Designing a minibinder against major sperm protein 3

The target is major sperm protein 3 of the potato cyst nematode Globodera rostochiensis. The binding site lies mostly on its beta strands, with some neighbouring loops.

Target sequence, possibly a single domain of the protein: AQLPPEDIATMPAQKVVFNAPFDNKATYYVRIINPGTKRIGFAFKTTKPKRINMNPPNGVLGPKESVNVAISCDAFDPSSEDSKGDRVTVEWCNTPDPAAAAFKLEWFQGDGMVRRKNLPIEYNV

Starting binder, 91 residues: SKEEEIIDEYFEKMSDEELKELIKLFVNQLIQQYGEKYRKMIKNGKIDELVRIIIKKFIKNQGISPKVFKKREKKVFEFLKEYLKEVLLNQ

Structure prediction before any mutation:
């Protein structure tokens, strides 16, 4: 039987912030920390896939490991779209094989225990 | 919170080299946006003020408790001061 994954942490913990002007692509980092005892798979989603990118968008983290994920926002006109509620979401689960070296999307498609954390995107003008 | 505890413990266990790398990643984002303003502040003798402003932003951004950060504050201050001079004064 699958167990739910242990806690992770992100740095920053509360939100991702992009600063005006929004006329050039900007990139900020979120560090994912796996303080737990088990290997996890993680994957990012966003409400704005056309202009918000995560690199790497997914991966694997062993016990006590961390990784930086680049969160990029393409240039955009904030008056031309509704950006309220924009967010990235990290999802994570235990890897079925504790020695797994590579991310597999199938880990997230079944009835397995997946946890998630939303990071709202704030646009400072 | 549990996440704050994880972050504080992670920060406390960081080597000085890892901490410098973390600070660079954060500060480079600010330089990309505000570099000209920061350069002006440094040339006007306000580097200590600038470093304190950036440290406050760093603590809030990263989720590190101020009490835990204080243990390494002197090293961070001195490193950031030298880094900003190096990057923004084109030496």
């Amino acid at each position: 039987a699958q167990l739910p994954p242990e806690d992770i942490a992100t740095m920053p913990a509360q939100k991702v912030v992009f600063n005006a002007p929004f006329d050039n692509k900007a990139t900020y980092y979120v560090r994912i920390i796996n303080p737990g005892t088990k290997r996890i798979g993680f994957a990012f989603k966003t409400t704005k896939p056309k202009r918000i990118n995560m690199n790497p968008p997914n991966g694997v983290l062993g016990p006590k490991e961390s990784v930086n994920v680049a969160i990029s926002c393409d240039a955009f006109d904030p008056s031309s779209e509704d950006s309220k509620g924009d967010r990235v979401t990290v999802e994570w689960c235990n890897t079925p094989d504790p020695a797994a070296a590579a991310f597999k999307l199938e880990w997230f498609q079944g009835d397995g225990m997946v946890r998630r954390k939303n990071l709202p995107i704030e646009y400072n003008v | 919170s549990k996440e704050e505890e994880i972050i504080d413990e992670y920060f406390e266990k960081m080597s000085d080299e890892e901490l410098k790398e973390l600070i660079k990643l954060f500060v480079n984002q600010l330089i990309q946006q505000y570099g000209e303003k920061y350069r002006k502040m440094i040339k006007n003798g306000k580097i200590d003020e600038l470093v304190r402003i950036i440290i406050k932003k760093f603590i809030k951004n990263q989720g590190i408790s101020p009490k835990v950060f204080k243990k390494r504050e002197k090293k961070v201050f001195e490193f950031l001061k030298e880094y900003l001079k190096e990057v923004l004064l084109n030496q």

The structures and outcomes here are all predictions, with no measured affinities behind them. At the start, the binder's first helix lies across target A9, M11, R31 and I33, its second meets target N19, Y28 and Y29, and its third reaches target M11. Each mutant is made from the template, the best design so far, and compared with it.

Q: What does K2E, at the start of the binder's first helix, do?

A: The mutant ranks worse and is dropped. The lysine only grazes target D7, while the glutamate puts a negative charge near that aspartate. Repulsion is the likely cause.

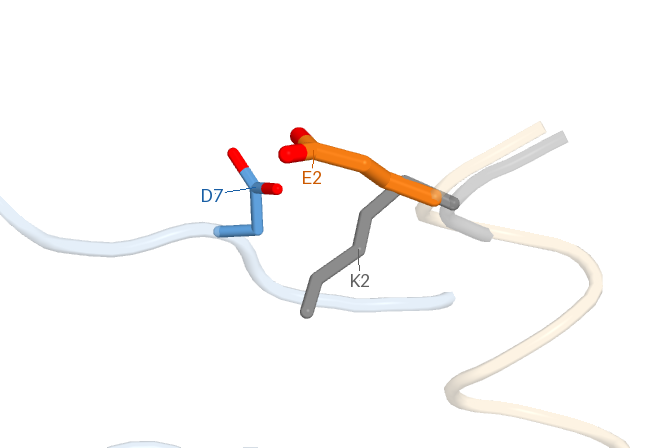
K2E beside target D7, with the old side chain gray, the new one orange and the target blue. Here and below, any dashes link polar atoms that lie close in one sampled model; the text goes by what most predictions agree on, which may be fewer bonds.

Q: How does L19F, in the second helix, fare?

A: By the model, it is less likely to bind, so leucine stays. Neither side chain has a steady target contact. Elsewhere, binder Y10 loses its packing against target S66 and binder K2 gains a salt bridge to target D7, among other shifts that do not clearly explain the result.

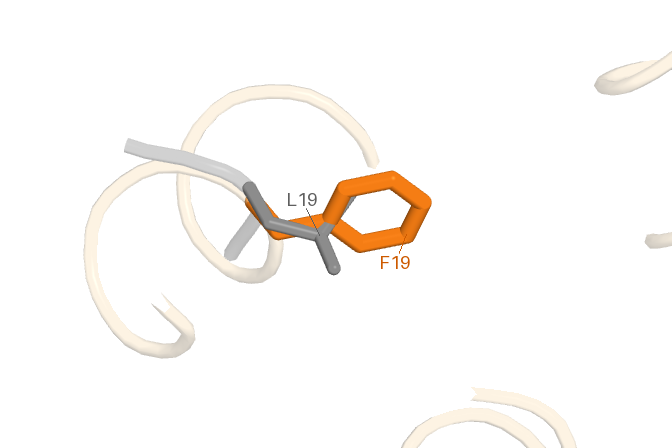
L19F, with no target residue near enough to draw.

Q: What comes of Q62M, in the third helix?

A: It ranks slightly better and becomes the template. Both glutamine and methionine rest against target M11, and a nonpolar side chain plausibly suits that neighbour better than an amide. The gain comes even though binder Q33 loses its hydrogen bond to the backbone of target A20.

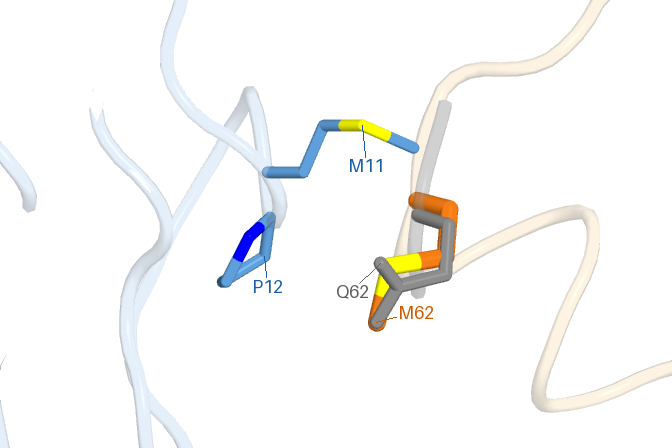
Q62M with target M11 and P12.

Q: What happens with Y10L, in the first helix?

A: The modelled interface deteriorates sharply, and the change is discarded. Tyrosine lies against target M11, R31, I33 and S66 and hydrogen-bonds to R31 and S66. Leucine keeps only the I33 contact, so it probably suffers from covering less surface while offering nothing to the polar partners.

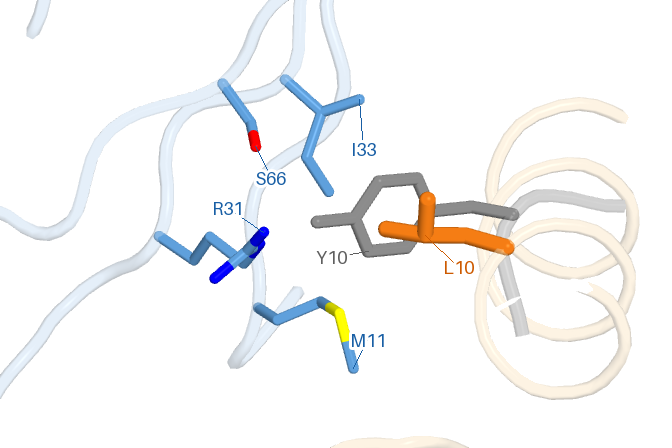
Y10L with target M11, R31, I33 and S66.

Q: And M62T, in the third helix?

A: This mutant ranks worse, leaving methionine in place. Threonine still touches target M11, so a lost partner is not the explanation. A short, branched, polar side chain may simply fit there less well than a long, flexible one.

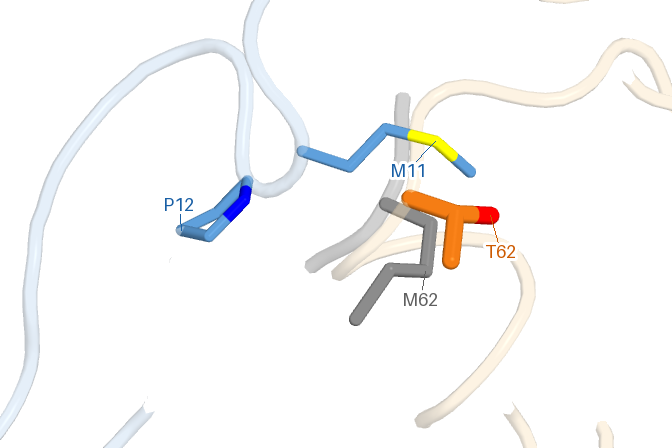
M62T with target M11 and P12.

Q: What is the effect of Q33N, in the second helix?

A: Binding becomes less likely, by the model, and glutamine is kept. Both amides sit against target N19. Asparagine is shorter by a carbon and may meet it less comfortably, though the contacts show no clear cause.

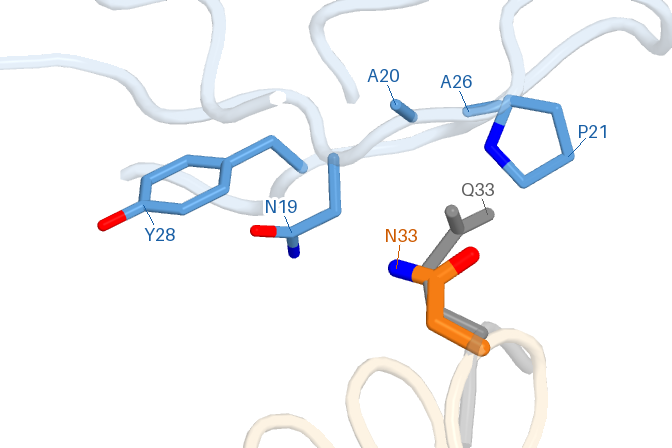
Q33N with target N19, A20, P21, A26 and Y28.

Q: How does Q32R, also in the second helix, compare?

A: It ranks about the same, and the template stands. Glutamine has no steady partner here, whereas arginine hydrogen-bonds to the backbone of target K25, and binder E18 gains a salt bridge to target R31. Such polar contacts may do little more than replace interactions with water.

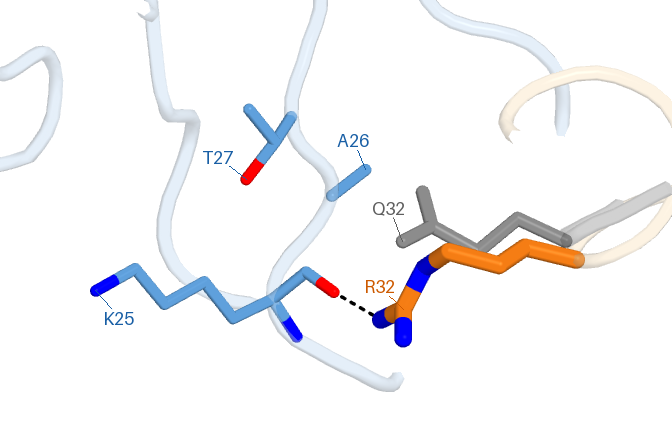
Q32R with target K25, A26 and T27.

Q: What does Y10F do in the first helix?

A: The modelled interface deteriorates, so the change is not kept. Phenylalanine preserves the ring's contacts with target M11, R31, I33 and S66, but without the hydroxyl it loses the hydrogen bonds to R31 and S66. This suggests that polar bonding matters here, with the ring's broader coverage perhaps explaining why the loss is smaller than with leucine.

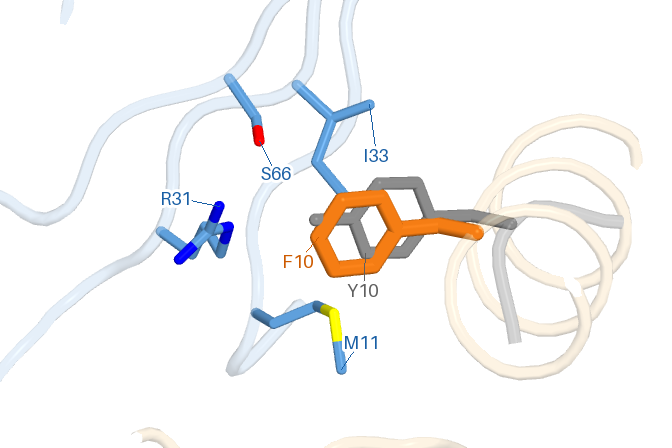
Y10F with target M11, R31, I33 and S66.

Q: What about L22Q, in the second helix?

A: The model finds it about as likely to bind, and leucine remains. Leucine only brushes target M11 and R31, while glutamine hydrogen-bonds to target N68. Lost packing elsewhere, of binder Y10 against target S66 and binder I64 against target M11, may offset that bond.

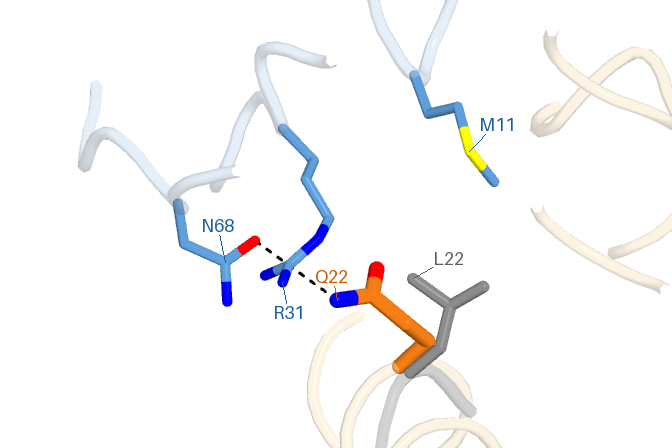
L22Q with target M11, R31 and N68.

Q: How does Q29W, in the second helix, turn out?

A: The modelled interface improves, and this mutant becomes the template. Glutamine leans only on target Y28. Tryptophan keeps that contact, extends to target V17 and hydrogen-bonds to its backbone, so a broad ring carrying a donor seems to suit this patch. Binder E21 also gains a salt bridge to target R31 and a hydrogen bond to target N68, which may contribute.

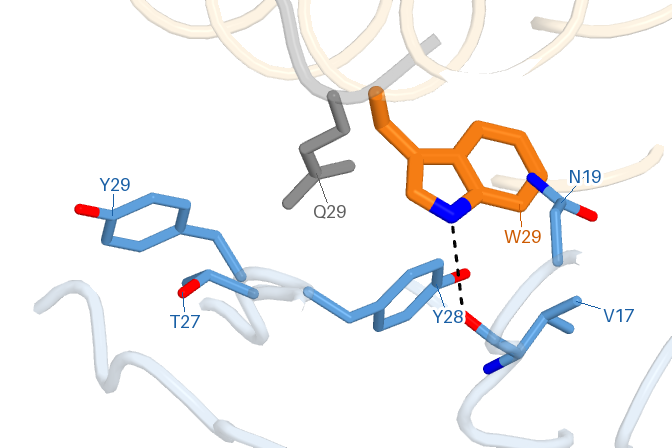
Q29W with target V17, N19, T27, Y28 and Y29.

Q: What follows from Y10D, in the first helix?

A: It ranks better and is carried forward. Aspartate gives up tyrosine's contact with target M11, but still touches target I33, hydrogen-bonds to target S66 and now forms a salt bridge with target R31. Binder M14 settles against target M11, while binder E21 loses its recent contacts. Taken with leucine and phenylalanine, this suggests that satisfying R31 and S66 matters more here than bulk.

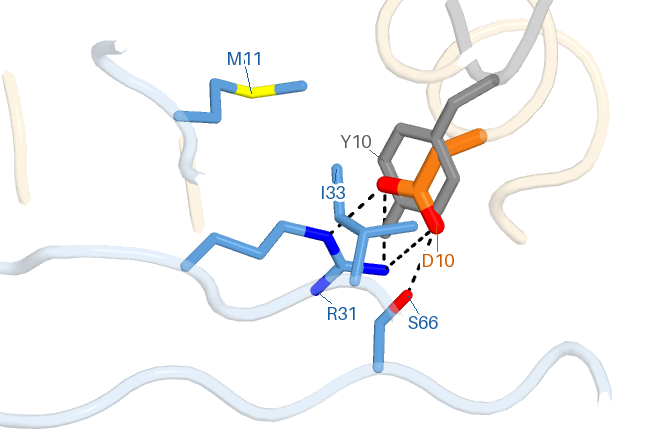
Y10D with target M11, R31, I33 and S66.

Q: Where does W29Y, in the second helix, leave the design?

A: Its ranking is essentially unchanged, and the template keeps tryptophan. Tyrosine likewise lies against target V17 and Y28 and bonds to the V17 backbone, and it hydrogen-bonds to target N19 where tryptophan rests against it. Either aromatic donor appears able to do the job.

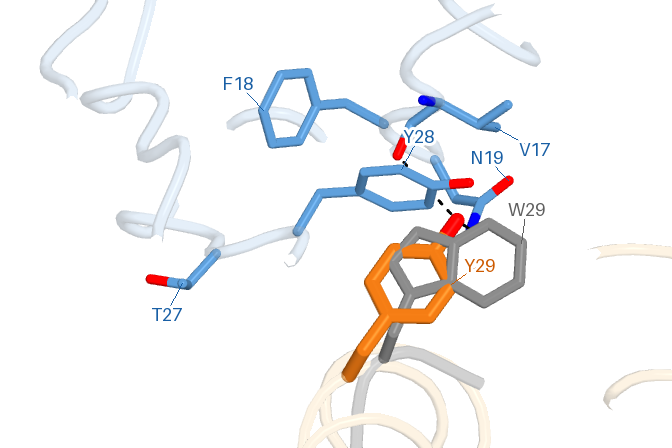
W29Y with target V17, F18, N19, T27 and Y28.

Q: What does L22F, in the same helix, bring?

A: The modelled interface holds about level, and the change is not adopted. Leucine now just skims target M11 and N68, whereas phenylalanine presses against both and against target R31. Binder N61, however, loses a hydrogen bond to target Y28, and binder W29 loses touch with target N19, so gains and losses may cancel.

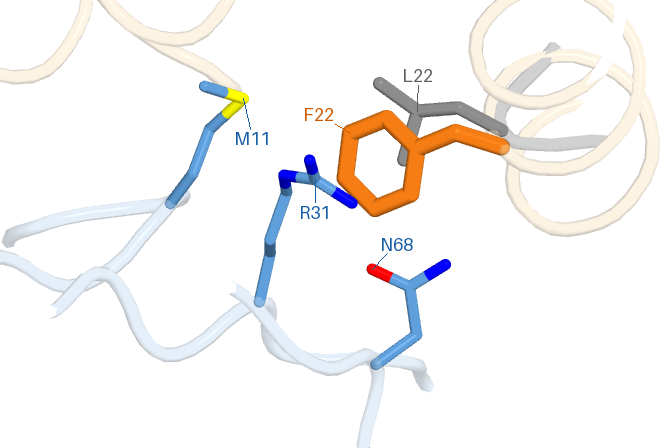
L22F with target M11, R31 and N68.

Q: How does the charge reversal K40E, in the second helix, fare?

A: It ranks about even with the template, which stays as it is. Neither lysine nor glutamate makes steady contact with the target, which probably explains the indifference to charge.

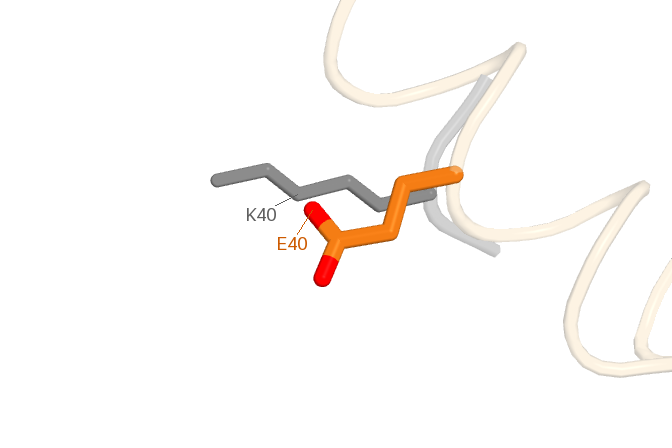
K40E, with no target residue close enough to show.

Q: What happens with L25V, in the second helix?

A: By the model, the mutant is far less likely to bind, and it is set aside. Both side chains touch target Y29, but binder M14 parts from target M11 and binder Q32 from target A26, while binder E21 picks up contacts with target Y29. The shorter valine, which also favors helices less, may shift how the helix sits, though the contacts do not fully explain so large a drop.

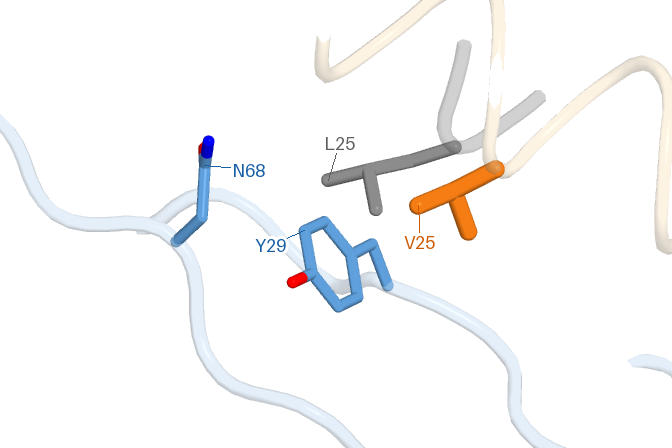
L25V with target Y29 and N68.

Q: And M14A, in the loop after the first helix?

A: It ranks worse, so methionine stays. Methionine lies against target M11 and R31, and alanine holds no steady contact with either. The likely cost is lost cover over target M11, which binder position 10 no longer touches.

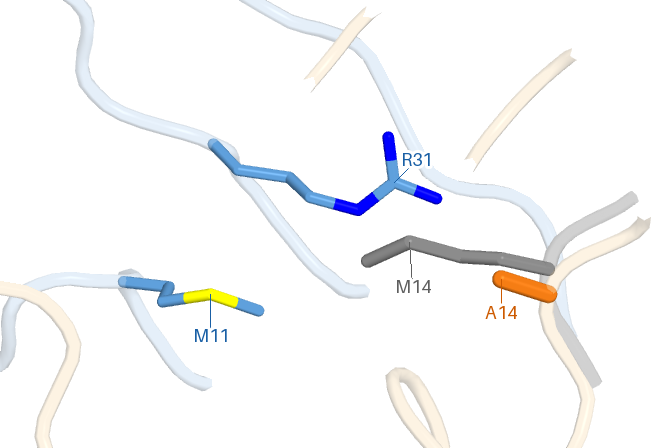
M14A with target M11 and R31.

Q: What does W29Q, restoring the starting residue in the second helix, do?

A: The modelled interface deteriorates, and tryptophan is retained. Glutamine keeps target Y28 but loses the contacts with target V17 and N19, including the backbone hydrogen bond. This supports the view that an aromatic donor helps here, whether binder position 10 holds tyrosine or aspartate.

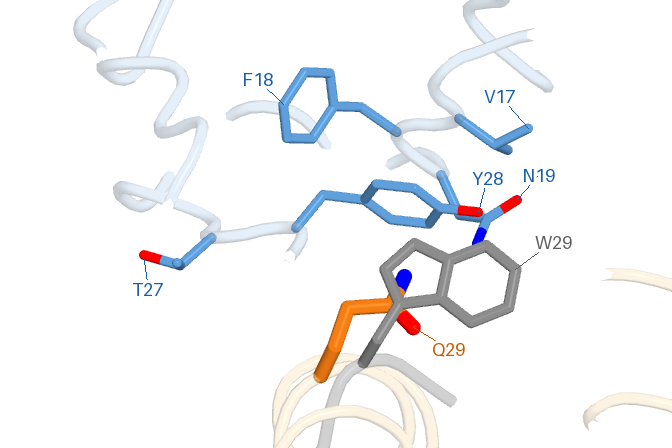
W29Q with target V17, F18, N19, T27 and Y28.

Q: How does I6E, in the first helix, compare?

A: The model rates it less likely to bind, and the template is unchanged. Isoleucine spans a nonpolar patch formed by target A9, I33 and P35, of which glutamate keeps only P35. A charge probably suits this surface poorly, and the salt bridge from binder K2 to target D7 also disappears.

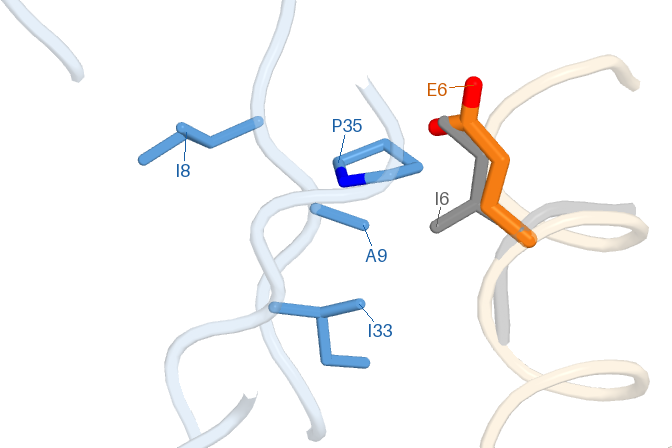
I6E with target I8, A9, I33 and P35.

Q: What is the effect of E3V, in the first helix?

A: The mutant ranks far worse and is not kept. Glutamate forms a salt bridge with target K117, hydrogen-bonds to the backbone of target T10 and nestles against target A9 and A13. Valine merely grazes A13, and presumably lacks both the reach and the charge to anchor this end of the helix.

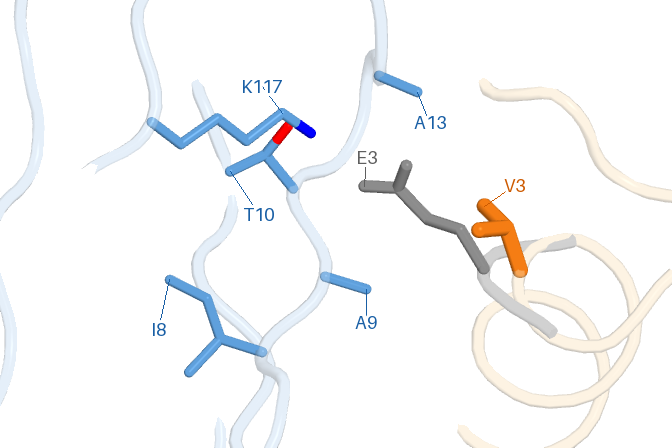
E3V with target I8, A9, T10, A13 and K117.

The best design overall carries Q62M, Q29W and Y10D. It ranks far better than the starting binder, and its interface is predicted with confidence.

Final sequence: SKEEEIIDEDFEKMSDEELKELIKLFVNWLIQQYGEKYRKMIKNGKIDELVRIIIKKFIKNMGISPKVFKKREKKVFEFLKEYLKEVLLNQ

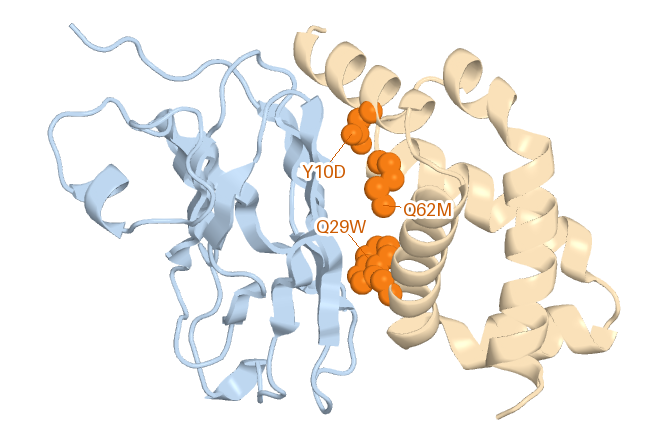
The final complex, with the target pale blue, the binder pale orange and the side chains that differ from the start as orange spheres.

For this target, the predictions favor a first helix that matches the site's charges. Binder position 3 is well served by a glutamate reaching target K117 and the T10 backbone, and position 10 by a polar partner for target R31 and S66, with aspartate ahead of tyrosine. Between them, isoleucine at position 6 suits the nonpolar patch of target A9, I33 and P35.

Further along the binder, they favor methionines at positions 14 and 62 around target M11, and leucine at 25 against target Y29. Position 29 does best with tryptophan or tyrosine, an aromatic donor that lies against target V17 and Y28 and bonds to the V17 backbone. The changes tried at binder positions 22, 32 and 40 make little difference, even where they add contacts.

The predictions argue against an acid at binder position 2 or 6, a purely nonpolar side chain at 3 or 10, phenylalanine at 19, and the smaller replacements tried at 14, 25, 29, 33 and 62. The largest predicted penalties come from valine at 3 or 25 and leucine at 10.